# Side-chain requirements for a nanobody against Type-1A pilin

The site on Type-1A pilin from Enterobacterales posed a problem of mixed chemistry. Its strands and loops placed positively charged side chains among aromatic, aliphatic and small polar ones, so a binder had to accommodate charge while covering nonpolar surface. All structures and binding changes described here were computed, and none was confirmed by measurement.

Target sequence: MRQGWRAITRFRNGIPPMNHFAFKPAAWVSGACLLLTSSMALSQSMAKVDGGSVHFKGTVVNAGCAVDTNSIEQEVSMGQIRRDAFTGVGSWVDPVGFTITLTDCDISVSQSAGVAFQGPSDIHDPLVFAVANGPGSAIGVGLGIYDEQSNLIVPNSAPRAYKTLIDGTNVLHFIAKYRATEQLPVAGDASVTANFIVLYQ

Starting nanobody: QVQLQESGGGLVQPGGSLRLSCAASGSLSRYKLVGWYRQPPGKQREWVATISSDGITYYADSVKGRFAISRDNAKNTVYLQMNDLKPEDTAVYYCNAENAFDSSWGQGTQVTVSS

Computed backbone of the complex, before any changes:
């Protein structure tokens, strides 16, 4: 029996719907063994309850590589930094390594790749990214990102260096660090969200 | 870590010019960014200008068009040409050299712009 189990996948690229049936909100109070010695028992051997939704998110790109799933929306933990670790404006603290992985690279299509990071820059030092700007945010710090050739990646600027690609998997290495942009940084949320783009050559 | 020494500071009248030099005790070629910061009297240190190892320059808005940064890796020296100086340019000027792993600062040189 082929009941069209099948191909109802156009909607959201999602899992095909399962059987749904609703047991009426049995406001019938089961478990009230007190006043409602209702003789009503659950008469059904199975109950179906709506669970929710699952979102699947992806892209198809026209490029020599794909960005690895773990790199598309990654979270880099910078840890906790004591404000006393900063030694004045322009000082750097807390180097943390992170990577962007390119998969399925085809060097007949693209021979090298560079990364640009996009986001607001610090109001005092445009060479670093601004931290969150709201109640409870840190003040007087920004986040700098270095590539593996030790170039500082300026916010919203073209890549300084391109990595020569190999077929298959390529790993791009970066270092994130906080920089004091005021003499006495104020403690708080120093989170940064930066978008990245990969430029192929 | 390289040692940096600034020179060329002094007293100048408004509209005048100075050229600051920053001499490094070792090779500057391993430092991807070299730049100048300044600390005005009673204020915190602020960024002025930066030059990358491939010669790209960046300037604070307050100095664009008046200041020019350059580097000479063969002489291990960074320069800041300061033209059309204004009283608000009065500060101690610091040289900085850095890459992802290392950062070095000079001791500073005083620039005073006064009539």
């Amino acid at each position: 029996m082929r009941q069209g189990w099948r191909a109802i996948t156009r909607f959201r690229n999602g899992i095909p719907p399962m059987n749904h049936f609703a047991f009426k909100p049995a406001a019938w109070v089961s478990g009230a063994c007190l006043l409602l010695t209702s003789s009503m028992a659950l008469s059904q051997s199975m109950a179906k309850v709506d669970g929710g939704s699952v979102h699947f998110k992806g892209t198809v790109v026209n490029a020599g590589c794909a960005v690895d799933t773990n790199s598309i929306e990654q979270e880099v933990s910078m840890g906790q930094i004591r404000r006393d670790a900063f030694t004045g404006v322009g000082s750097w603290v807390d180097p943390v390594g992170f990577t962007i992985t390119l998969t399925d690279c085809d060097i007949s299509v693209s021979q090298s790749a560079g990364v640009a990071f996009q986001g607001p820059s610090d109001i005092h030092d445009p060479l670093v990214f601004a931290v969150a700007n709201g109640p409870g945010s840190a003040i007087g710090v920004g986040l700098g990102i270095y590539d593996e050739q030790s170039n500082l990646i300026v916010p919203n600027s073209a890549p300084r260096a391109y990595k020569t690609l190999i077929d298959g998997t390529n790993v791009l290495h970066f270092i994130a660090k906080y920089r004091a942009t005021e003499q006495l940084p104020v403690a708080g949320d120093a989170s940064v969200t930066a978008n990245f783009i990969v430029l192929y050559q | 870590q390289v040692q940096l020494q600034e020179s060329g500071g002094g007293l100048v009248q408004p509209g005048g010019s100075l050229r600051l030099s920053c001499a490094a005790s070792g090779s500057l070629s391993r430092y991807k960014l070299v730049g100048w910061y300044r600390q005005p009297p009673g204020k915190q240190r602020e960024w002025v200008a930066t030059i990358s190892s491939d010669g790209i320059t960046y300037y604070a808005d307050s100095v664009k068009g008046r200041f020019a940064i350059s580097r000479d890796n063969a002489k291990n020296t960074v320069y800041l040409q300061m033209n059309d100086l204004k009283p608000e340019d009065t500060a101690v000027y610091y040289c900085n050299a850095e890459n992802a792993f290392d950062s070095s600062w000079g001791q500073g040189t005083q620039v005073t712009v006064s009539s």

Numbering ran sequentially along each chain, without an antibody scheme. Each mutant was compared with the parent sequence, meaning the best design up to that point.

(1) The A100P mutant was predicted to grip the target less tightly. In CDR3, A100 had rested against target Y146 and S150, with a backbone hydrogen bond to K177. The mutant could not be placed reliably, so the contacts did not explain the loss, and the starting sequence remained the parent.

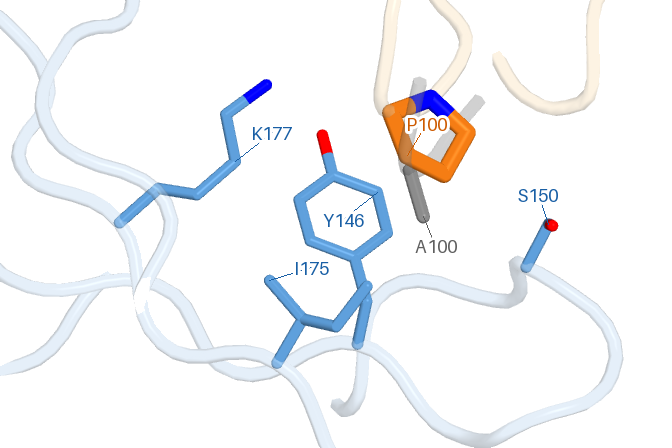
A100P near target Y146, S150, I175 and K177, with the old side chain gray, the new one orange and target residues blue. Dashes in these pictures mark polar contacts in a single prediction; only those that persist from model to model count as bonds in the text.

(2) N99G made predicted binding much weaker. N99, in CDR3, had only grazed target Y146, S150 and K177, and the mutant had no dependable bound structure. Asparagine may have mattered more for loop shape than for direct contact.

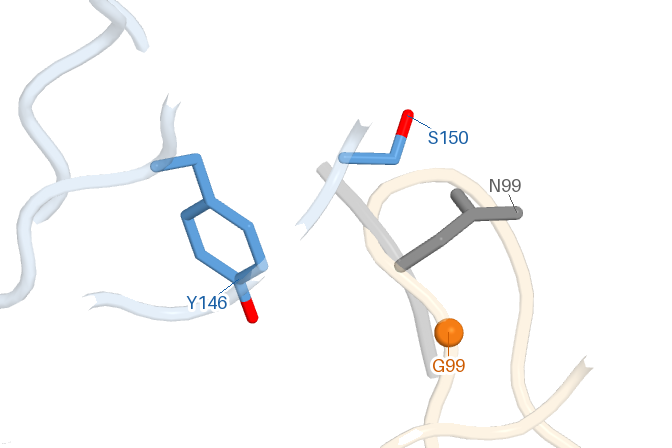
N99G beside target Y146 and S150.

(3) For K32N+D54Q+Y58V, the computed result was a large loss relative to the parent sequence. In CDR1, K32 had hydrogen-bonded to the backbone of target Q149 and touched S150 and N151. In CDR2, D54 had formed a salt bridge with target R160, while Y58 covered L127 and V154. The mutant's placement was uncertain, and no single substitution could be blamed.

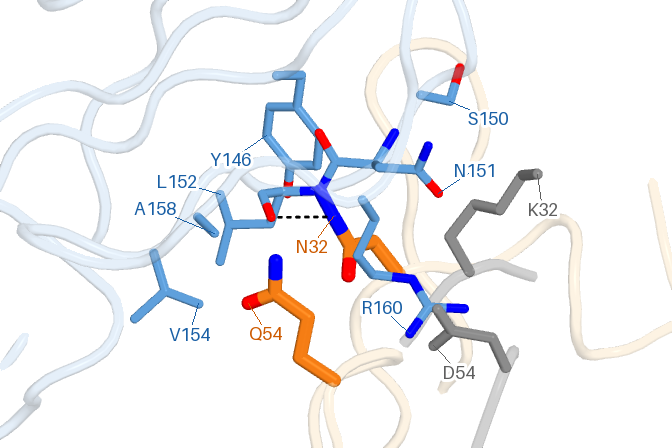
K32N and D54Q near target S150, N151, L152 and R160.

(4) The predicted effect of T50V+A100V on binding was negative. T50, in CDR2, had lain against target L127, and A100 against Y146 and S150. Both substitutions added nonpolar character, but without a trustworthy complex their effects could not be traced.

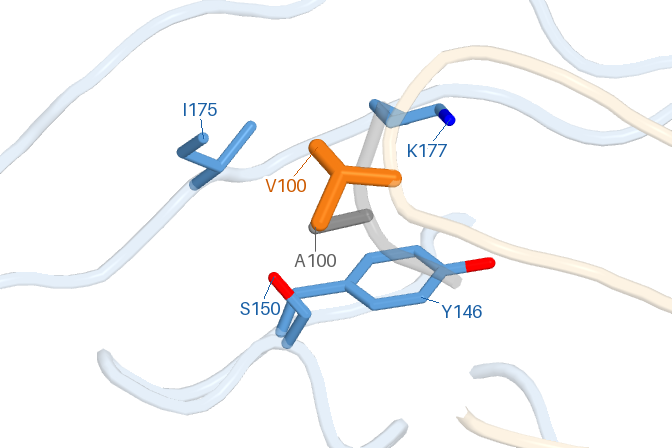
A100V near target Y146, S150, I175 and K177.

(5) Next to the parent sequence, N96Q+F101I was expected to bind worse. Within CDR3, N96 had brushed target R179 and F101 had leaned on I175. The mutant found no convincing position, and either the longer amide or the missing ring could have been responsible.

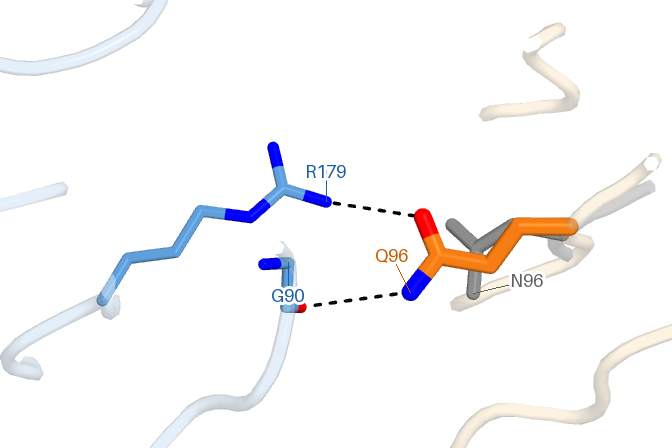
N96Q beside target G90 and R179.

(6) D54Q+E98V was judged strongly detrimental to predicted binding. D54 had paired with target R160, while E98 in CDR3 had formed a salt bridge with R179 and both touched and hydrogen-bonded to W92. No reliable complex emerged, but removing acidic partners from these arginines was a plausible cause.

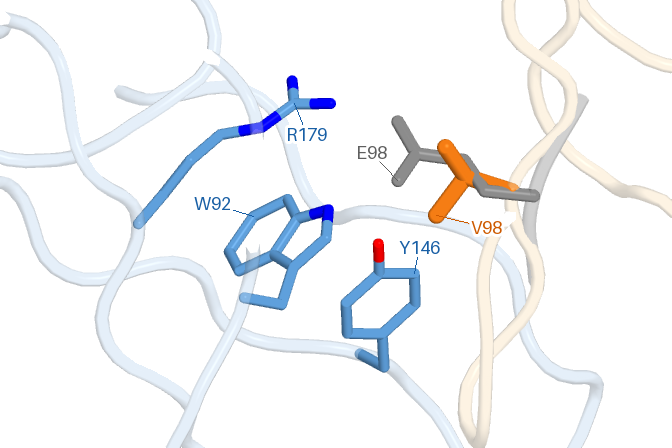
E98V, laid onto the parent's pose, near target W92, Y146 and R179.

(7) The D54E mutant was modelled as holding the target less tightly. It kept the charge that had paired with target R160, yet its binding position was unresolved. This suggested that the acid's reach mattered as well as its charge.

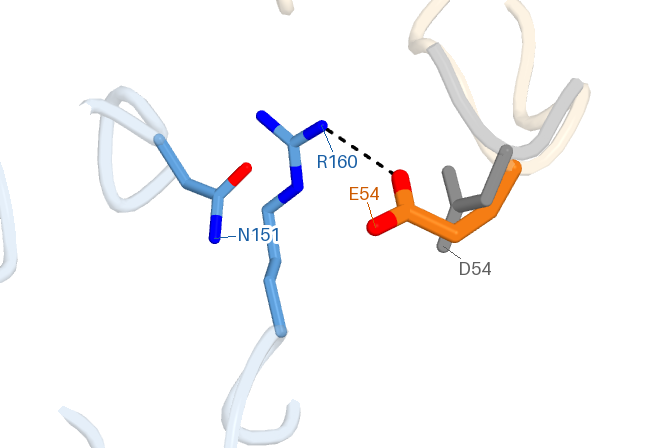
D54E beside target N151 and R160.

(8) N99L+A100M weakened predicted binding. The substitutions put larger nonpolar groups where the original residues had approached target Y146, S150 and K177. Crowding was possible, although the complex was too uncertain to show it.

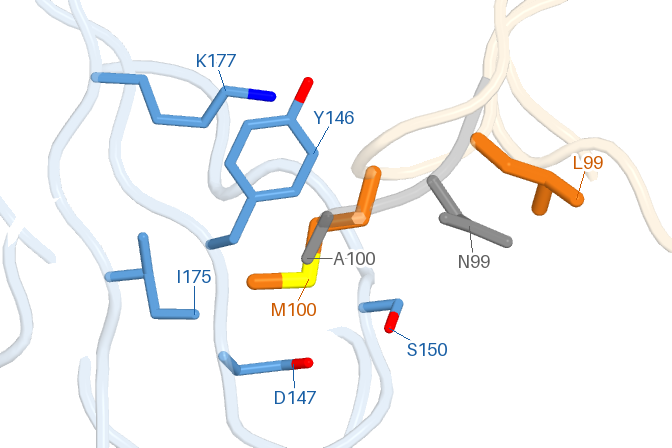
N99L and A100M near target Y146, S150, I175 and K177.

(9) When N99F was examined, the prediction was a large loss against the parent sequence. An aromatic ring replaced the amide that had skimmed target Y146 and S150, and no settled complex resulted. Glycine, leucine and phenylalanine had all appeared here in poorer mutants, suggesting a need for asparagine's particular shape or polarity.

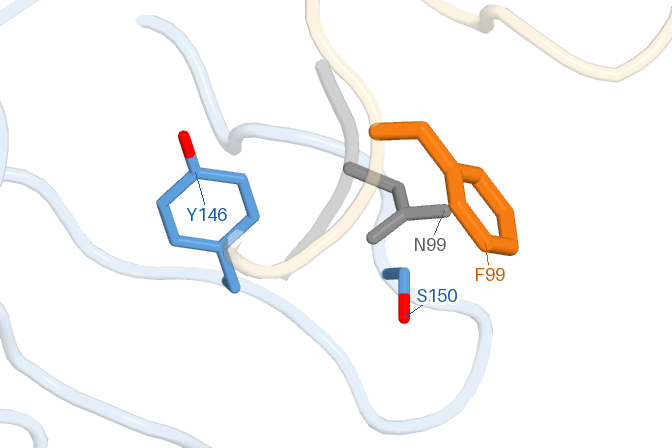
N99F beside target Y146 and S150.

(10) The computed effect of L33G+Y58D was strongly negative. L33, in CDR1, had contacted target L152, and Y58 had covered L127 and V154. Although the mutant could not be positioned with confidence, glycine and aspartate were probably poor partners for these aliphatic residues.

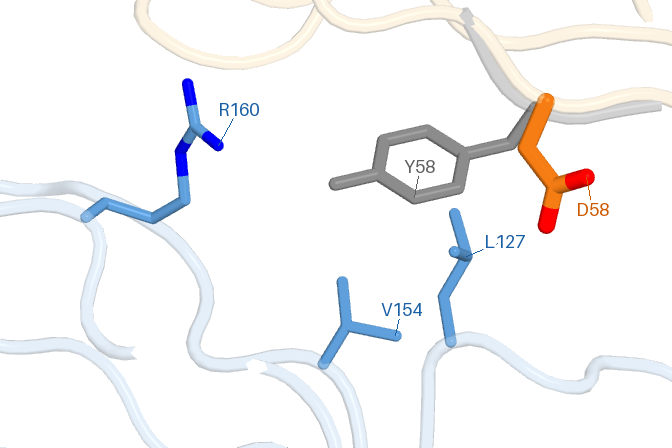
Y58D, laid onto the parent's pose, near target L127, V154 and R160.

(11) Compared with the parent sequence, A100Y+F101L was predicted to bind far worse. It added bulk beside target Y146 and S150 and removed the ring that had met I175. With no credible bound arrangement, these effects were inseparable.

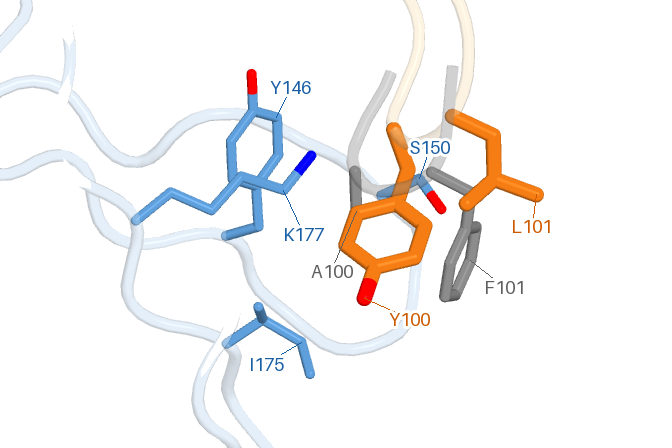
A100Y and F101L near target Y146, S150, I175 and K177.

(12) S52Q+E98D+A100P was judged strongly beneficial to predicted binding, and it became the parent sequence. In CDR2, S52 had scarcely reached target R160, whereas the longer Q52 lay against R160 and L152 and hydrogen-bonded to the L152 backbone. Binder Y58 also gained a hydrogen bond to target R160. D98 gave up close packing against target W92 but kept the hydrogen bond to it and the salt bridge with R179. P100 preserved alanine's contacts, including the backbone bond to target K177. Since A100P alone had been unfavorable, proline's value apparently depended on its companions, and the gain could be credited only to the combination.

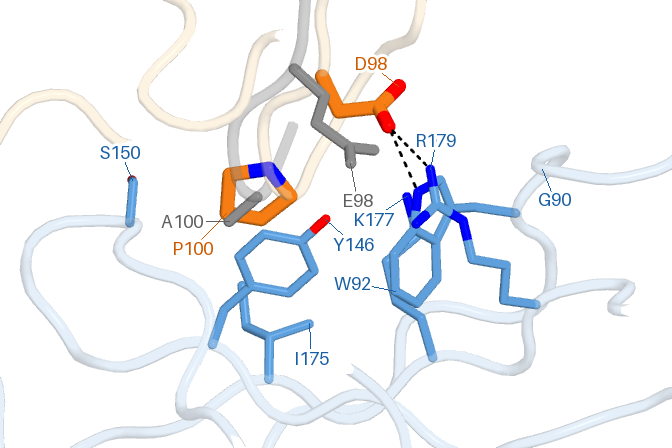
E98D and A100P near target W92, Y146, S150, K177 and R179.

(13) The T57P mutant was predicted to grip the target more tightly and was carried forward. Neither residue at this CDR2 position made lasting contact with the target, but nearby binder D54 now nestled against target R160. Proline restricts backbone motion and may have steadied the loop facing that arginine.

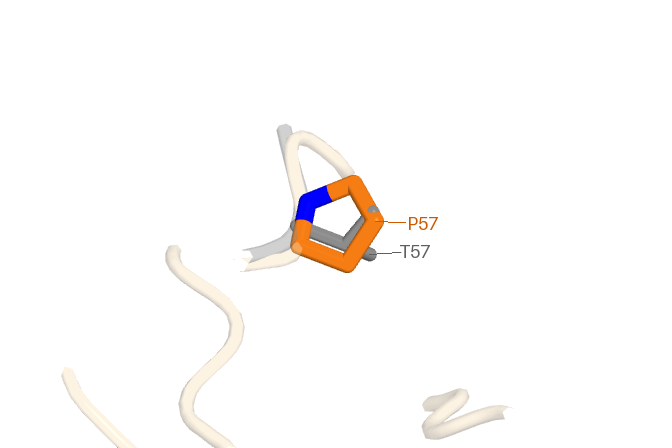
T57P, with no target residue close enough to be drawn.

(14) Y58L made predicted binding weaker, and the parent sequence was kept. Tyrosine had spanned target L127 and V154 and hydrogen-bonded to R160, whereas leucine reached only V154. Framework Y37 also lost contact with target G90. The broad ring and its hydroxyl seemed to suit this mixed patch, consistent with the earlier losses involving valine and aspartate.

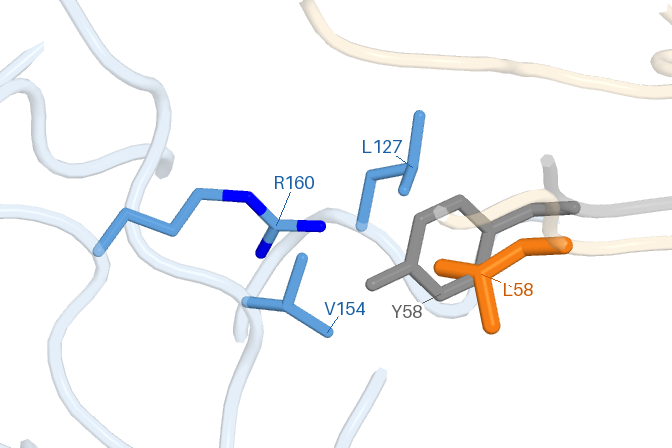
Y58L near target L127, V154 and R160.

(15) For P100D, the computed result was a large loss relative to the parent sequence. P100 had sat against target Y146, S150 and I175, with its backbone bonded to K177. The mutant's placement was unreliable, but burying a carboxylate on this partly nonpolar surface was probably costly, despite the nearby lysine.

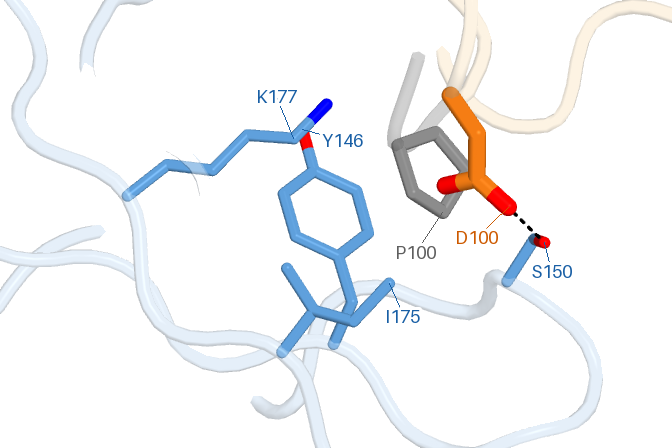
P100D near target Y146, S150, I175 and K177.

(16) The predicted effect of I56V+F101G was strongly negative. At CDR2 position 56, both residues only grazed target R160. F101 had covered target P95 and I175, whereas glycine made no persistent contact. Framework W47 gained contact with target L127, but framework R45 lost its bond to the V89 backbone, and D54 and P100 drew back from target R160 and S150, respectively. The missing ring was the likelier cause, though it was not tested alone.

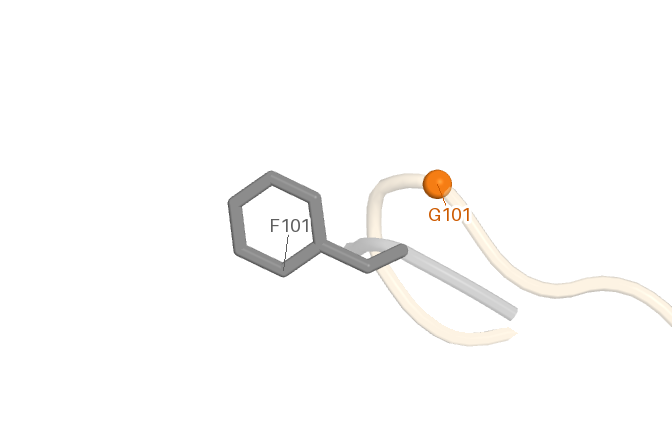
F101G, with the old binder laid onto the new pose and no target residue close enough to be drawn.

(17) Next to the parent sequence, L33P+F101W was expected to bind better, and both substitutions were retained. P33 kept leucine's contact with target L152 and added Y146, while W101 stayed on I175 but left P95. Elsewhere, binder N96 gained a hydrogen bond to target R179, W47 met target L127, and K32 exchanged a hydrogen bond to target N151 for close packing. The compact proline and large aromatic may have improved the fit, but their shares were unresolved.

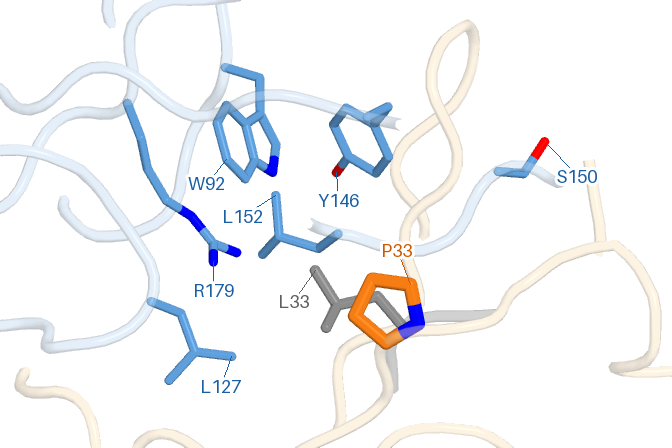
L33P near target Y146, S150 and L152.

The best design overall was therefore L33P+S52Q+T57P+E98D+A100P+F101W. It had a confidently modelled interface and was predicted to bind far better than the starting nanobody.

Final sequence: QVQLQESGGGLVQPGGSLRLSCAASGSLSRYKPVGWYRQPPGKQREWVATIQSDGIPYYADSVKGRFAISRDNAKNTVYLQMNDLKPEDTAVYYCNADNPWDSSWGQGTQVTVSS

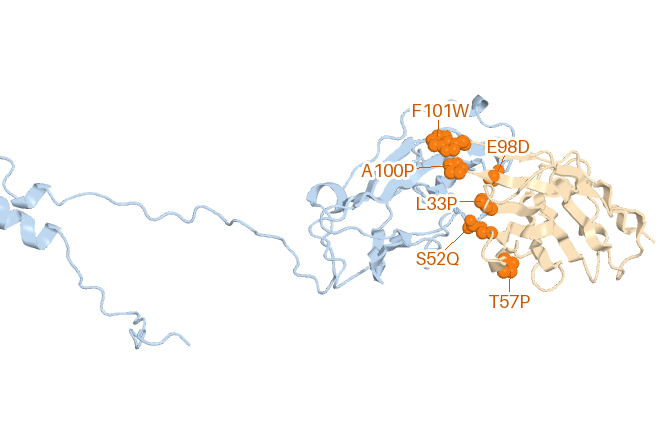
The final complex, with the target pale blue, the binder pale orange and side chains that differ from the start as orange spheres.

Taken together, the predictions favored short acids at binder positions 54 and 98, facing target R160 and R179, supported by Q52, Y58 and N96. They favored aromatic side chains on the nonpolar patches, with tyrosine at 58 over target L127 and V154 and tryptophan or phenylalanine at 101 over I175. Compact residues suited the surface around target Y146: proline at 33, and alanine or, with Q52 and D98, proline at 100. Proline at 57 appeared to help indirectly. Binder K32 held the target's Q149 loop, while framework Y37, Q44, R45, W47 and W105 supplied further contacts that were never varied.

The predictions argued against replacing N99, lengthening D54, removing the ring at 58 or placing an acid at 100. Less certainly, because the evidence came from combined substitutions, they disfavored neutralizing 54 or 98, glycine at 33, bulky residues at 100 and nonaromatic residues at 101.